# Residue replacements in a minibinder for SPRY domain-containing SOCS box protein 3

The target, SPRY domain-containing SOCS box protein 3: MFSVRFCGKSRRSRCKKMAAQKHPLQYGSEDHWTWNKYDKSHEVKLYGMRNMTAHFHPNWSNGTAGVRGTRILNYGSYYWEIKISQRIFGTSMMFGIGTKRTRLHVDAFVNMLGEDDQSWGLSHKGLLWHNGKWRQYTKPFRENEATTIGLLFDWKSGTLTYLKDGLNLGVAFTGINKVEEDLYPVICSTAAKTEMTLGVTRRAFVDLQDRCREVIVHQIQDENEVDNLPLPNKIKCYIKEALP

The starting minibinder: QELERARRHFQAQQRQEKAQLLRQFLQQNGGNPSEAERREFLQQLEQENQADLQNFMRLEQQDLERRRAQ

Modelled complex:
């Protein structure tokens, strides 16, 4: 049987590069998105550099609160990590993806991601949820220490895969590329004072829209200039999400 | 102590969550899980709640100690 070696050894100048060996999409590039300050429950407070830290239910919790990321996941491969604080409690802390129609606030303790067909999520109890159905996928996160959850989404195959502290847990969901709506990273929590911080972000097969947005944002001074662009409204909103 | 007030609040939240989770469990299983299935669900939930409470109180104690050291 033939083995296919990574380019690292056969490319001697690249044998010294070890930065991507523990992250999926090592042939890709660093990504740059954050939690969307305009697209969250009122019980989520964003802070830290570039709104990378989400703090849920600053007082006591009466329900489920979530936030959507700024990254559109369609037509590319994306990997991101979420660092979860030691406060791992309660009914549901979830990590996944969803459409713009995903609920981000419910006045009840629910598994909000995947309760309907608008989102897909993994809970801290190790359950996968989509379309009101669940299955056991991994062991519950009942450890006292902070945990890093990695999410690997590939549009071409339509799959979402989770990693826990660097360990690949296998394909969790398939068929996600059959959705005609834009897809975004989403996180949520029922537990008071929990924190989730966006860590490593990587991408491959860069979405043309994202590349174009990058160029546009570098040339534009304010939101009024975006409104004057000859672009669909959906694209204008997408561009505004990347402005400071 | 403030720790005891925090404990009572956390336990009150756990009771609310338990009631909601039990209703969801019954709905997902067509409304009629066996007696053994119900008992196992409640047993597992109680174990998780005890572990959560212990962890919560430990973290609250650590927070209090950190504040007093400043």
């Amino acid at each position: 049987m033939f083995s296919v070696r990574f380019c690292g050894k056969s490319r001697r100048s690249r044998c010294k590069k070890m930065a991507a060996q523990k992250h999926p999409l090592q042939y890709g590039s660093e990504d740059h998105w954050t939690w969307n300050k305009y697209d969250k429950s009122h019980e989520v407070k964003l802070y830290g550099m570039r709104n990378m830290t989400a703090h849920f239910h600053p007082n006591w919790s009466n329900g489920t609160a979530g936030v959507r990321g700024t990254r559109i996941l369609n037509y590319g491969s994306y990997y991101w990590e979420i660092k979860i604080s030691q406060r791992i409690f309660g009914t549901s802390m979830m990590f996944g993806i969803g459409t713009k129609r995903t609920r981000l606030h419910v006045d009840a303790f629910v598994n909000m991601l995947g309760e309907d067909d608008q989102s897909w999520g993994l809970s801290h109890k190790g359950l996968l949820w989509h379309n009101g159905k669940w299955r056991q996928y991994t062991k519950p996160f009942r450890e006292n220490e902070a945990t890093t959850i990695g999410l690997l989404f590939d549009w071409k195959s339509g799959t979402l895969t989770y990693l826990k502290d660097g360990l690949n847990l296998g394909v969790a969901f398939t068929g996600i590329n059959k959705v005609e709506e834009d897809l975004y990273p989403v996180i949520c929590s029922t537990a008071a004072k929990t924190e989730m911080t966006l860590g490593v972000t990587r991408r491959a097969f860069v979405d043309l829209q994202d590349r174009c947005r990058e160029v546009i944002v570098h040339q534009i001074q304010d939101e009024n200039e975006v409104d004057n662009l000859p672009l669909p409204n959906k694209i204008k909103c997408y561009i505004k999400e990347a402005l400071p | 102590q403030e720790l005891e007030r925090a404990r009572r609040h956390f336990q009150a939240q756990q009771r609310q969550e338990k009631a909601q989770l039990l209703r969801q469990f019954l709905q997902q299983n067509g409304g009629n899980p066996s007696e053994a299935e119900r008992r196992e669900f409640l047993q597992q939930l109680e174990q998780e709640n005890q572990a959560d409470l212990q962890n919560f109180m430990r973290l609250e104690q650590q927070d209090l100690e950190r504040r007093r050291a400043q």

All structures and binding effects described here are predicted by computation; none has been measured.

## His9Gln + Gln13Glu

The first mutant alters helix 1 of the binder, where His9 lies against and hydrogen-bonds to target Trp60, and Gln13 rests on target Ser61. As a result of these replacements, predicted affinity increases over that of the starting design.

Gln9 preserves the histidine's contacts. Glu13 stays against target Ser61 and adds hydrogen bonds to the backbone of Ser61 and Ala192. Elsewhere, binder Gln16 and Asn55 come to touch target Asn62 and Asn144, respectively. A carboxylate is a good acceptor for backbone NH groups, which may explain the gain, although neither replacement is tested alone. This mutant becomes the baseline, the design on which further replacements are made and judged.

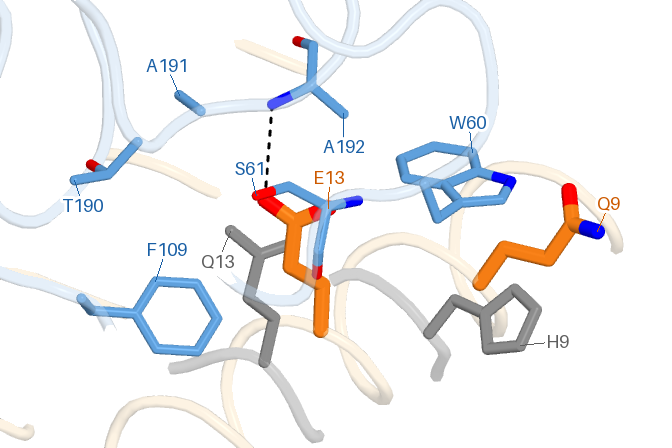
Gln13Glu and His9Gln near target Trp60, Ser61 and Ala192, with old side chains in gray, new ones in orange and target residues in blue. Each close-up shows one of several predicted models, with close polar atoms joined by dashes; the text counts only contacts that most of the models share.

## Ala6Val + Gln9Phe

In helix 1, Ala6 only grazes target Trp60, while Gln9 lies against that residue and hydrogen-bonds to it. By the model's reckoning, this mutant is a much weaker binder than the baseline.

No reliable bound structure emerges. Phenylalanine cannot reproduce the glutamine's hydrogen bond, and valine favors a helix less than alanine does, so either could be responsible. Both are discarded.

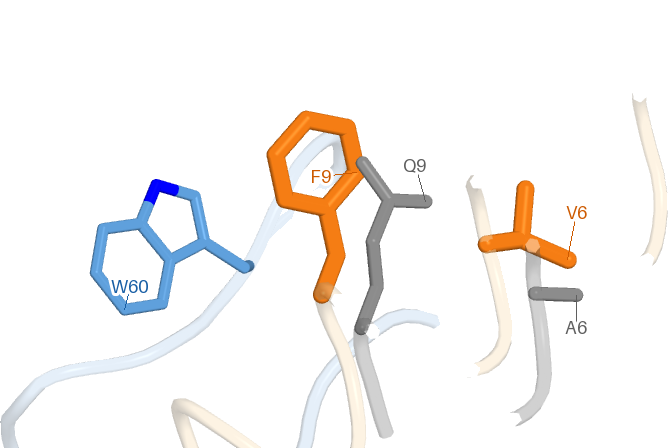
Gln9Phe and Ala6Val beside target Trp60.

## Ala6Pro + Glu48Leu

This mutant pairs Ala6, at the fringe of target Trp60, with Glu48 of binder helix 2, which forms a salt bridge to target Lys125. As far as predicted binding goes, the combination is strongly detrimental.

The model cannot place the mutant with confidence. Proline tends to break helices and leucine has no charge to pair with lysine; either effect could account for the loss. The baseline stands.

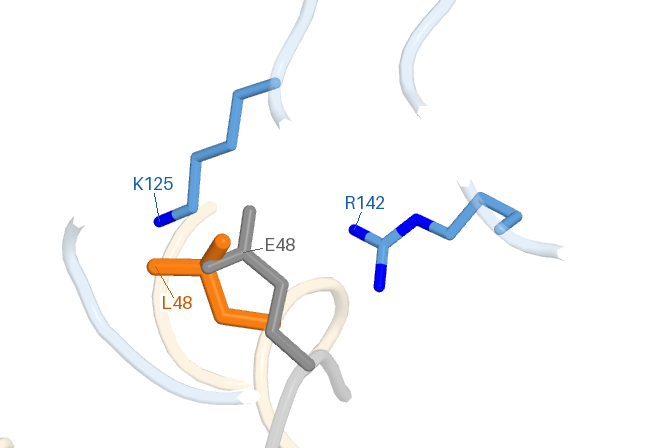
Glu48Leu superimposed on the baseline pose, near target Lys125 and Arg142.

## Glu17Asn + Arg58His

Glu17 in helix 1 hydrogen-bonds to the backbone and side chain of target Thr91 and lies against Thr91 and Phe109. Arg58 in helix 2 touches target Asn144. With both replacements applied, binding is expected to be greatly reduced.

The new contacts are uncertain. Asparagine, shorter and uncharged, probably cannot engage Thr91 as glutamate does, but a contribution from His58 cannot be excluded. Neither is kept.

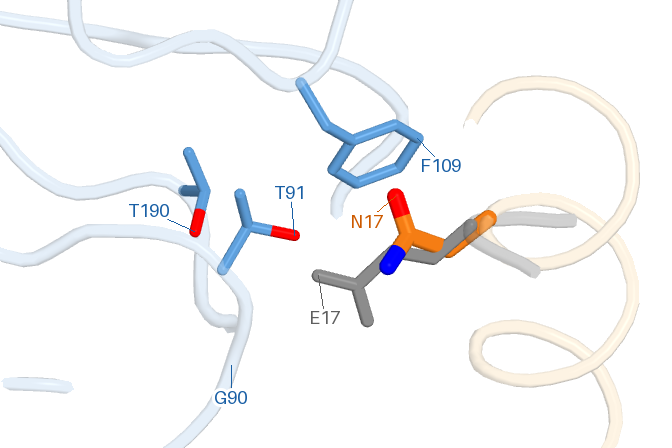
Glu17Asn superimposed on the baseline pose, near target Gly90, Thr91 and Phe109.

## Glu13Gln + Gln20Thr

In helix 1, Glu13 hydrogen-bonds to the target backbone at Ser61 and Ala192. Gln20 rests on target Ala108 and Phe109 and bonds to the latter's backbone. As a result of the two replacements, computed affinity decreases sharply, and the baseline is retained.

Gln13 shifts to target Phe109 and the backbone of Thr190, while Thr20 scarcely reaches Phe109. Binder Gln28 gains contact with target Trp134, but binder Gln16 and Asn55 part from target Asn62 and Asn144. The loss of the original backbone hydrogen bonds at both positions is a plausible cause.

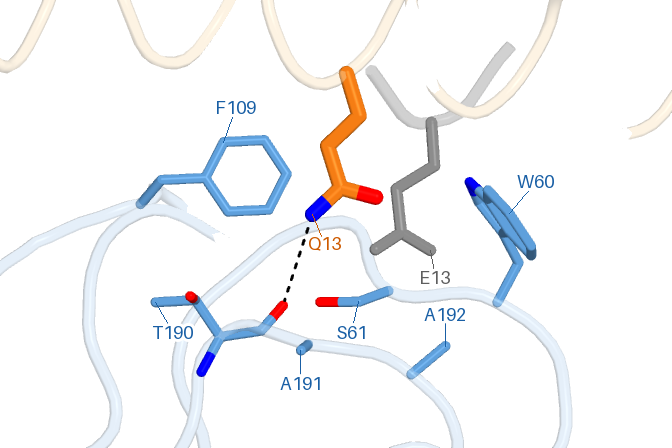
Glu13Gln among target Ser61, Phe109, Thr190 and Ala192.

## Phe56Gln + Leu59Met

In helix 2, Phe56 sits against the rings of target Trp60 and Phe89, and Leu59 lies along target Gln86 and Arg87. By the model's reckoning, the mutant binds far more weakly than the baseline.

It has no dependable docked position and is dropped. A polar amide is probably a poor substitute for a ring in this aromatic patch, though methionine may share the blame.

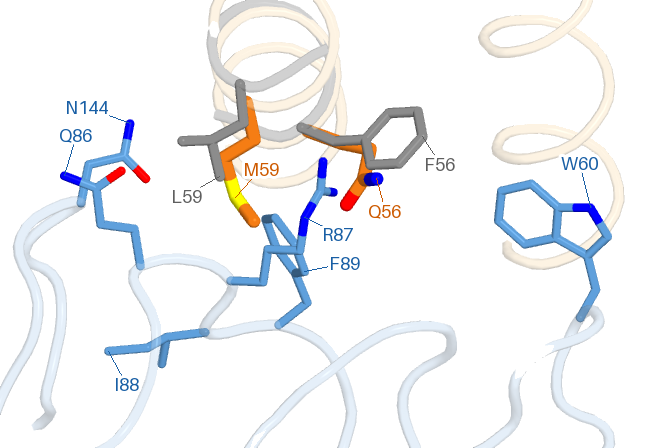
Leu59Met and Phe56Gln superimposed on the baseline pose, near target Trp60, Gln86, Arg87 and Phe89.

## Phe56Leu

Here Phe56, the partner of target Trp60 and Phe89, is replaced alone. As far as binding the target goes, Phe56Leu is predicted to be highly detrimental.

The model offers no trustworthy complex to inspect. Since leucine is also nonpolar, hydrophobicity alone seems insufficient: the site probably needs the size or flat face of an aromatic ring. Phe56 stays.

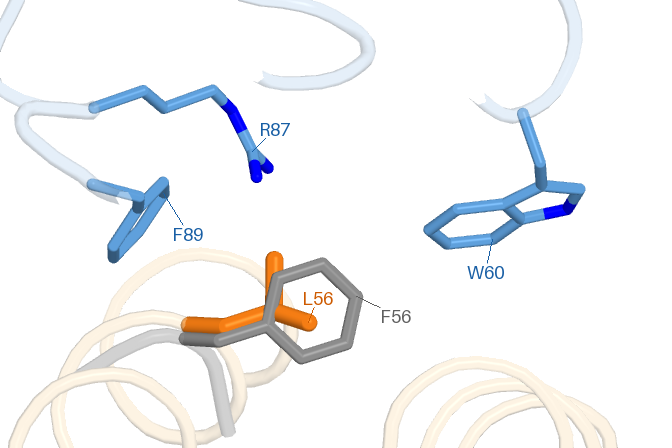
Phe56Leu superimposed on the baseline pose, near target Trp60, Arg87 and Phe89.

## Asn55Trp

Asn55 in helix 2 touches target Phe89 and Asn144. With Asn55Trp applied, modelled binding is severely reduced.

The bound arrangement is unresolved. The bulky indole may simply not fit where the small amide sits against the target's loops. Tryptophan is rejected.

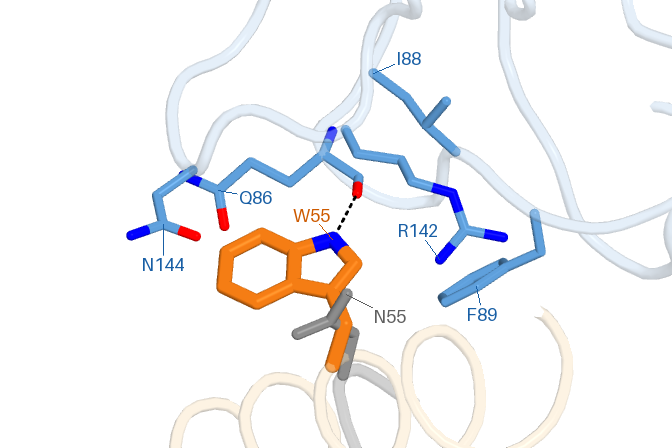
Asn55Trp near target Gln86, Phe89 and Asn144.

## Phe10Met + Gln20Ser

In helix 1, Phe10 contacts target Trp60 and Phe89, while Gln20 contacts target Ala108 and Phe109. As a result of this pair, predicted affinity falls steeply, so the baseline is unchanged.

No convincing pose is found. Removing a ring and shortening a polar side chain together might loosen the helix's hold, but the result says little about either replacement on its own.

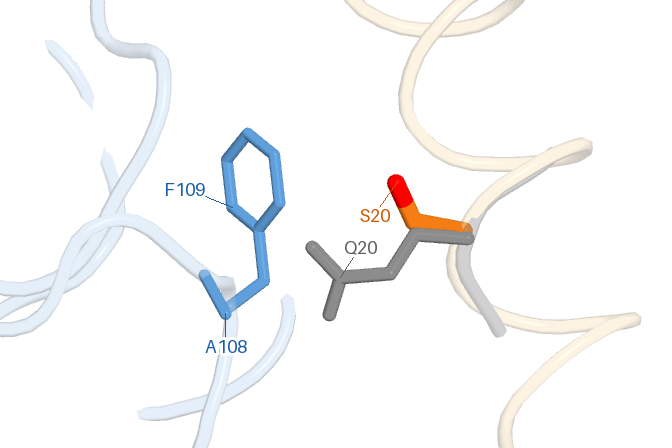
Gln20Ser superimposed on the baseline pose, beside target Ala108 and Phe109.

## Gln16Ala + Leu59Lys

Gln16 in helix 1 touches target Asn62 and Phe109, and Leu59 in helix 2 touches target Gln86 and Arg87. The model rates this mutant a much weaker binder than the baseline.

Its placement is uncertain. Alanine probably gives up the glutamine's packing, and lysine may be repelled by the positive charge of target Arg87. Neither is carried forward.

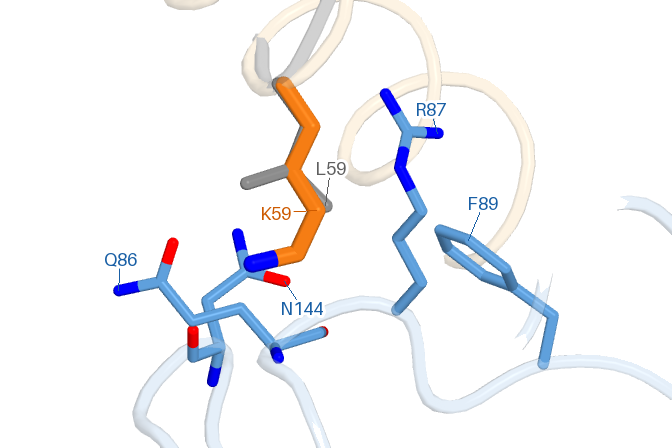
Leu59Lys superimposed on the baseline pose, near target Gln86, Arg87 and Phe89.

## Glu13Val + Leu59Asp

Binder Glu13 bonds to the target backbone at Ser61 and Ala192, and Leu59 offers a nonpolar surface to target Gln86 and Arg87. For computed binding, this combination is very detrimental, and it is set aside.

The model settles on no clear pose. Valine's side chain cannot hydrogen-bond, and short, charged aspartate is unlikely to pack as leucine does, so both may contribute.

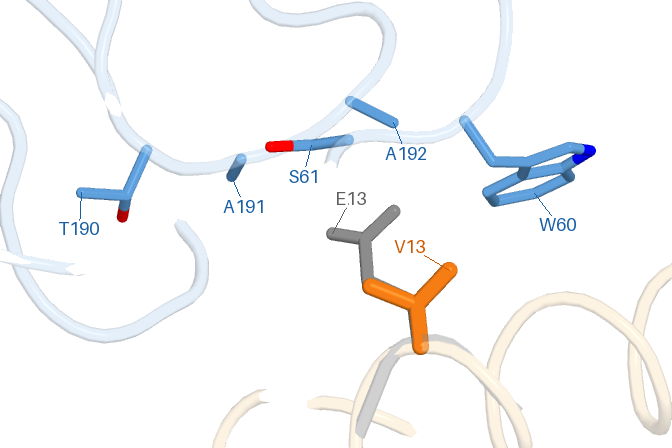
Glu13Val superimposed on the baseline pose, near target Ser61, Thr190 and Ala192.

## Glu13Leu

This mutant changes only Glu13, which links the target loops bearing Ser61 and Ala192. With Glu13Leu applied, binding is predicted to drop far below the baseline's.

The new contacts cannot be assigned reliably. Leucine suits a helix and is roughly glutamate's size, so the loss probably reflects the missing polar group. Glu13 is retained.

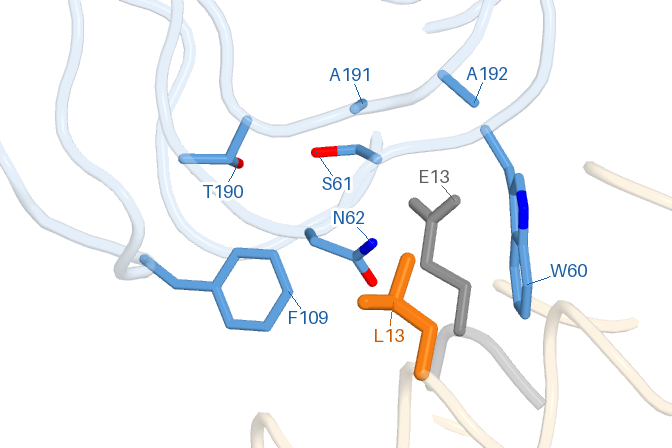
Glu13Leu among target Trp60, Ser61, Phe109 and Ala192.

## Gln20Ser + Ala51Lys

Gln20 in helix 1 lies on target Ala108 and Phe109 and bonds to the Phe109 backbone. Ala51 in helix 2 has no persistent contact with the target. As a result of these replacements, predicted affinity increases.

Ser20 keeps the packing and hydrogen bond at Phe109, though not the Ala108 contact, and binder Gln24 now bonds to the Phe109 backbone too. Lys51 forms a salt bridge with target Glu143. Binder Gln16 and Asn55 lose touch with target Asn62 and Asn144. The new polar contacts plausibly outweigh these losses, but the credit cannot be divided between the replacements. Both enter the baseline.

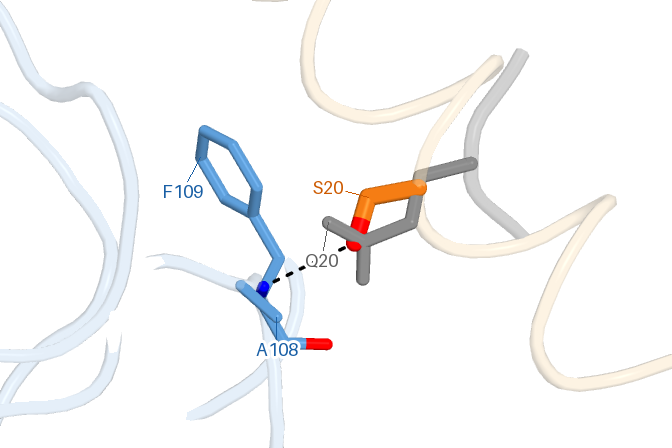
Gln20Ser beside target Ala108 and Phe109.

## Gln16Arg

In the new baseline, Gln16 of helix 1 touches only target Phe109. By the model's reckoning, the Gln16Arg mutant is a stronger binder than the baseline.

Arg16 still lies against Phe109 and also hydrogen-bonds to target Asn62 and the backbone of Ser61, while binder Glu13 gains packing against target Ala192. Arginine's length probably lets it cover the ring while delivering hydrogen-bond donors to a neighboring loop. This mutant becomes the baseline.

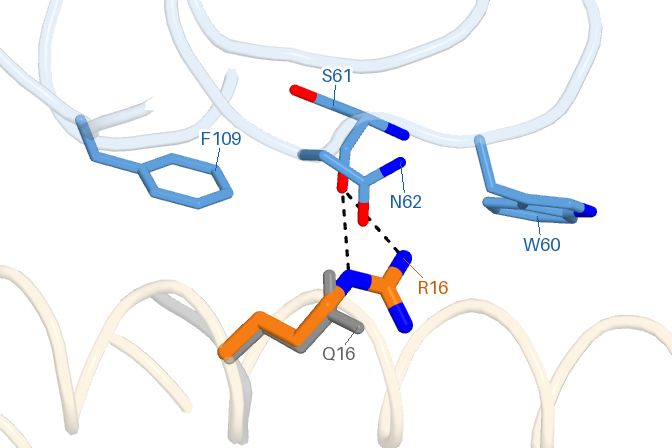
Gln16Arg near target Ser61, Asn62 and Phe109.

## Asn55Val

Asn55 of helix 2 now rests against target Glu143. As far as predicted binding goes, Asn55Val is about neutral.

Val55 touches both Glu143 and Phe89 of the target, but binder Leu59 loses its contact with Phe89, so gain and loss may cancel. The position seems to accept a compact side chain more readily than tryptophan, although that was tried on an earlier baseline. Asn55 stays.

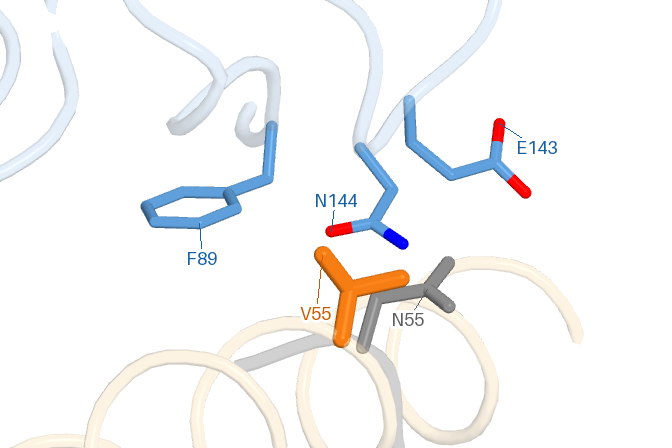
Asn55Val near target Phe89, Glu143 and Asn144.

## Phe10Met + Arg58Lys

Phe10 in helix 1 meets target Trp60 and Phe89, whereas Arg58 in helix 2 only brushes target Asn144. With both replacements applied, modelled binding is roughly maintained, and the baseline stands.

Met10 keeps only the Trp60 contact, and Lys58 remains peripheral. Binder Asn55 and Leu59 gain packing against target Asn144, while binder Glu13 and Glu17 lose theirs against target Ala192 and Gly90. Met10 with Ser20 fared badly before; perhaps Arg16 and Lys51 now compensate, but the contacts do not settle this.

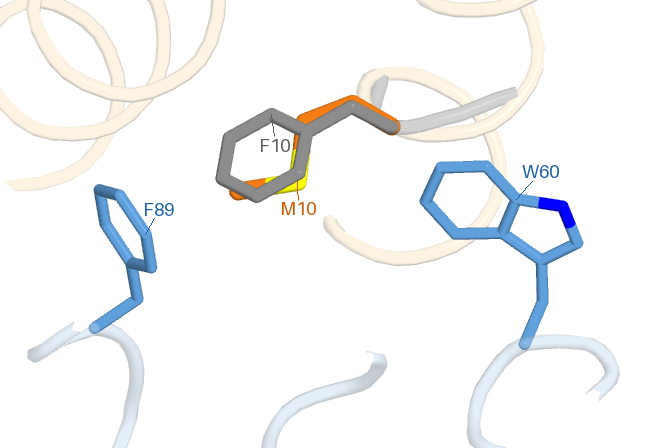
Phe10Met beside target Trp60 and Phe89.

## Arg58Lys

Binder Arg58, in marginal contact with target Asn144, is now replaced alone. Predicted affinity essentially holds.

Lys58 is just as marginal, which probably explains why exchanging one positive side chain for another matters little. Binder Asn55 gains a hydrogen bond to target Asn144, and both it and Leu59 settle against that residue, without evident benefit. The replacement is not adopted.

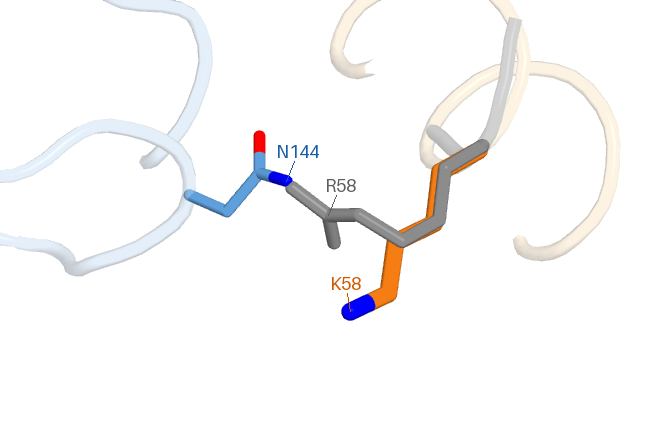
Arg58Lys beside target Asn144.

## Asn55Val + Arg58Lys

This mutant combines replacements in helix 2, where Asn55 touches target Glu143 and Arg58 skims target Asn144. By the model's reckoning, it is about as good a binder as the baseline.

Val55 again contacts target Phe89 and Glu143, and Lys58 hardly reaches Asn144. The individually neutral replacements show no sign of cooperating, and the baseline is kept.

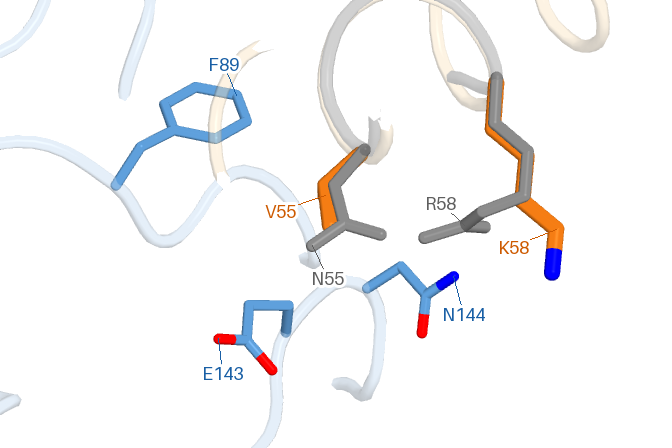
Asn55Val and Arg58Lys near target Phe89, Glu143 and Asn144.

## His9Gln + Gln13Glu + Gln16Arg + Gln20Ser + Ala51Lys

The best design overall carries these five replacements. It is predicted to bind far better than the starting design, and its interface is modelled with confidence.

Its sequence: QELERARRQFQAEQRREKASLLRQFLQQNGGNPSEAERREFLQQLEQENQKDLQNFMRLEQQDLERRRAQ

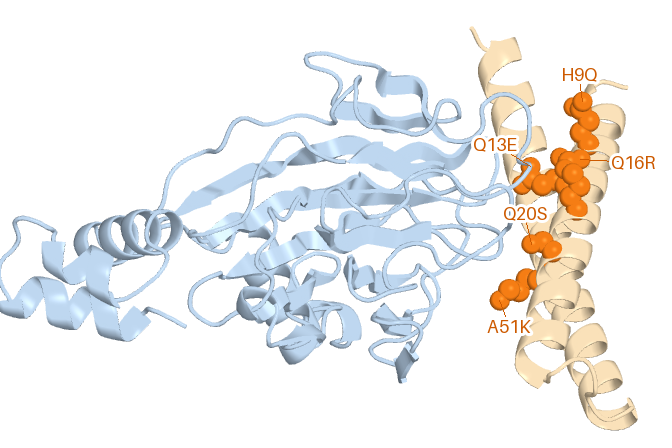
The whole final complex, with the target in pale blue, the binder in pale orange and side chains that differ from the start as orange spheres.

The predictions favor a binder that covers the aromatic residues of the target's loops and hydrogen-bonds to the backbone around them. Binder Phe10 and Phe56 cover target Trp60 and Phe89, flanked by Gln9 and Leu59. Position 56 appears to need its ring, whereas position 10 can accept methionine in the improved design.

Along helix 1, the model favors glutamate at 13 for the target backbone at Ser61 and Ala192, and arginine at 16 to span target Phe109, Ser61 and Asn62. Glu17 engages target Thr91, and the polar Ser20 and Gln24 engage the Phe109 backbone. Along helix 2, the favored design matches charges: Glu48 with target Lys125, Lys51 with target Glu143, and Glu60 and Asp63 with target Arg87. Binder Asp52 lies on target Phe89 and bonds to the Gly90 backbone. None of these helix 2 charges is tested in isolation.

The predictions argue against leucine at 13 or 56 and a side chain as bulky as tryptophan at 55, while tolerating valine at 55 and lysine at 58. Less certainly, since the evidence comes from paired replacements, they discourage proline in helix 1, a shortened side chain at 17 and a charge at 59.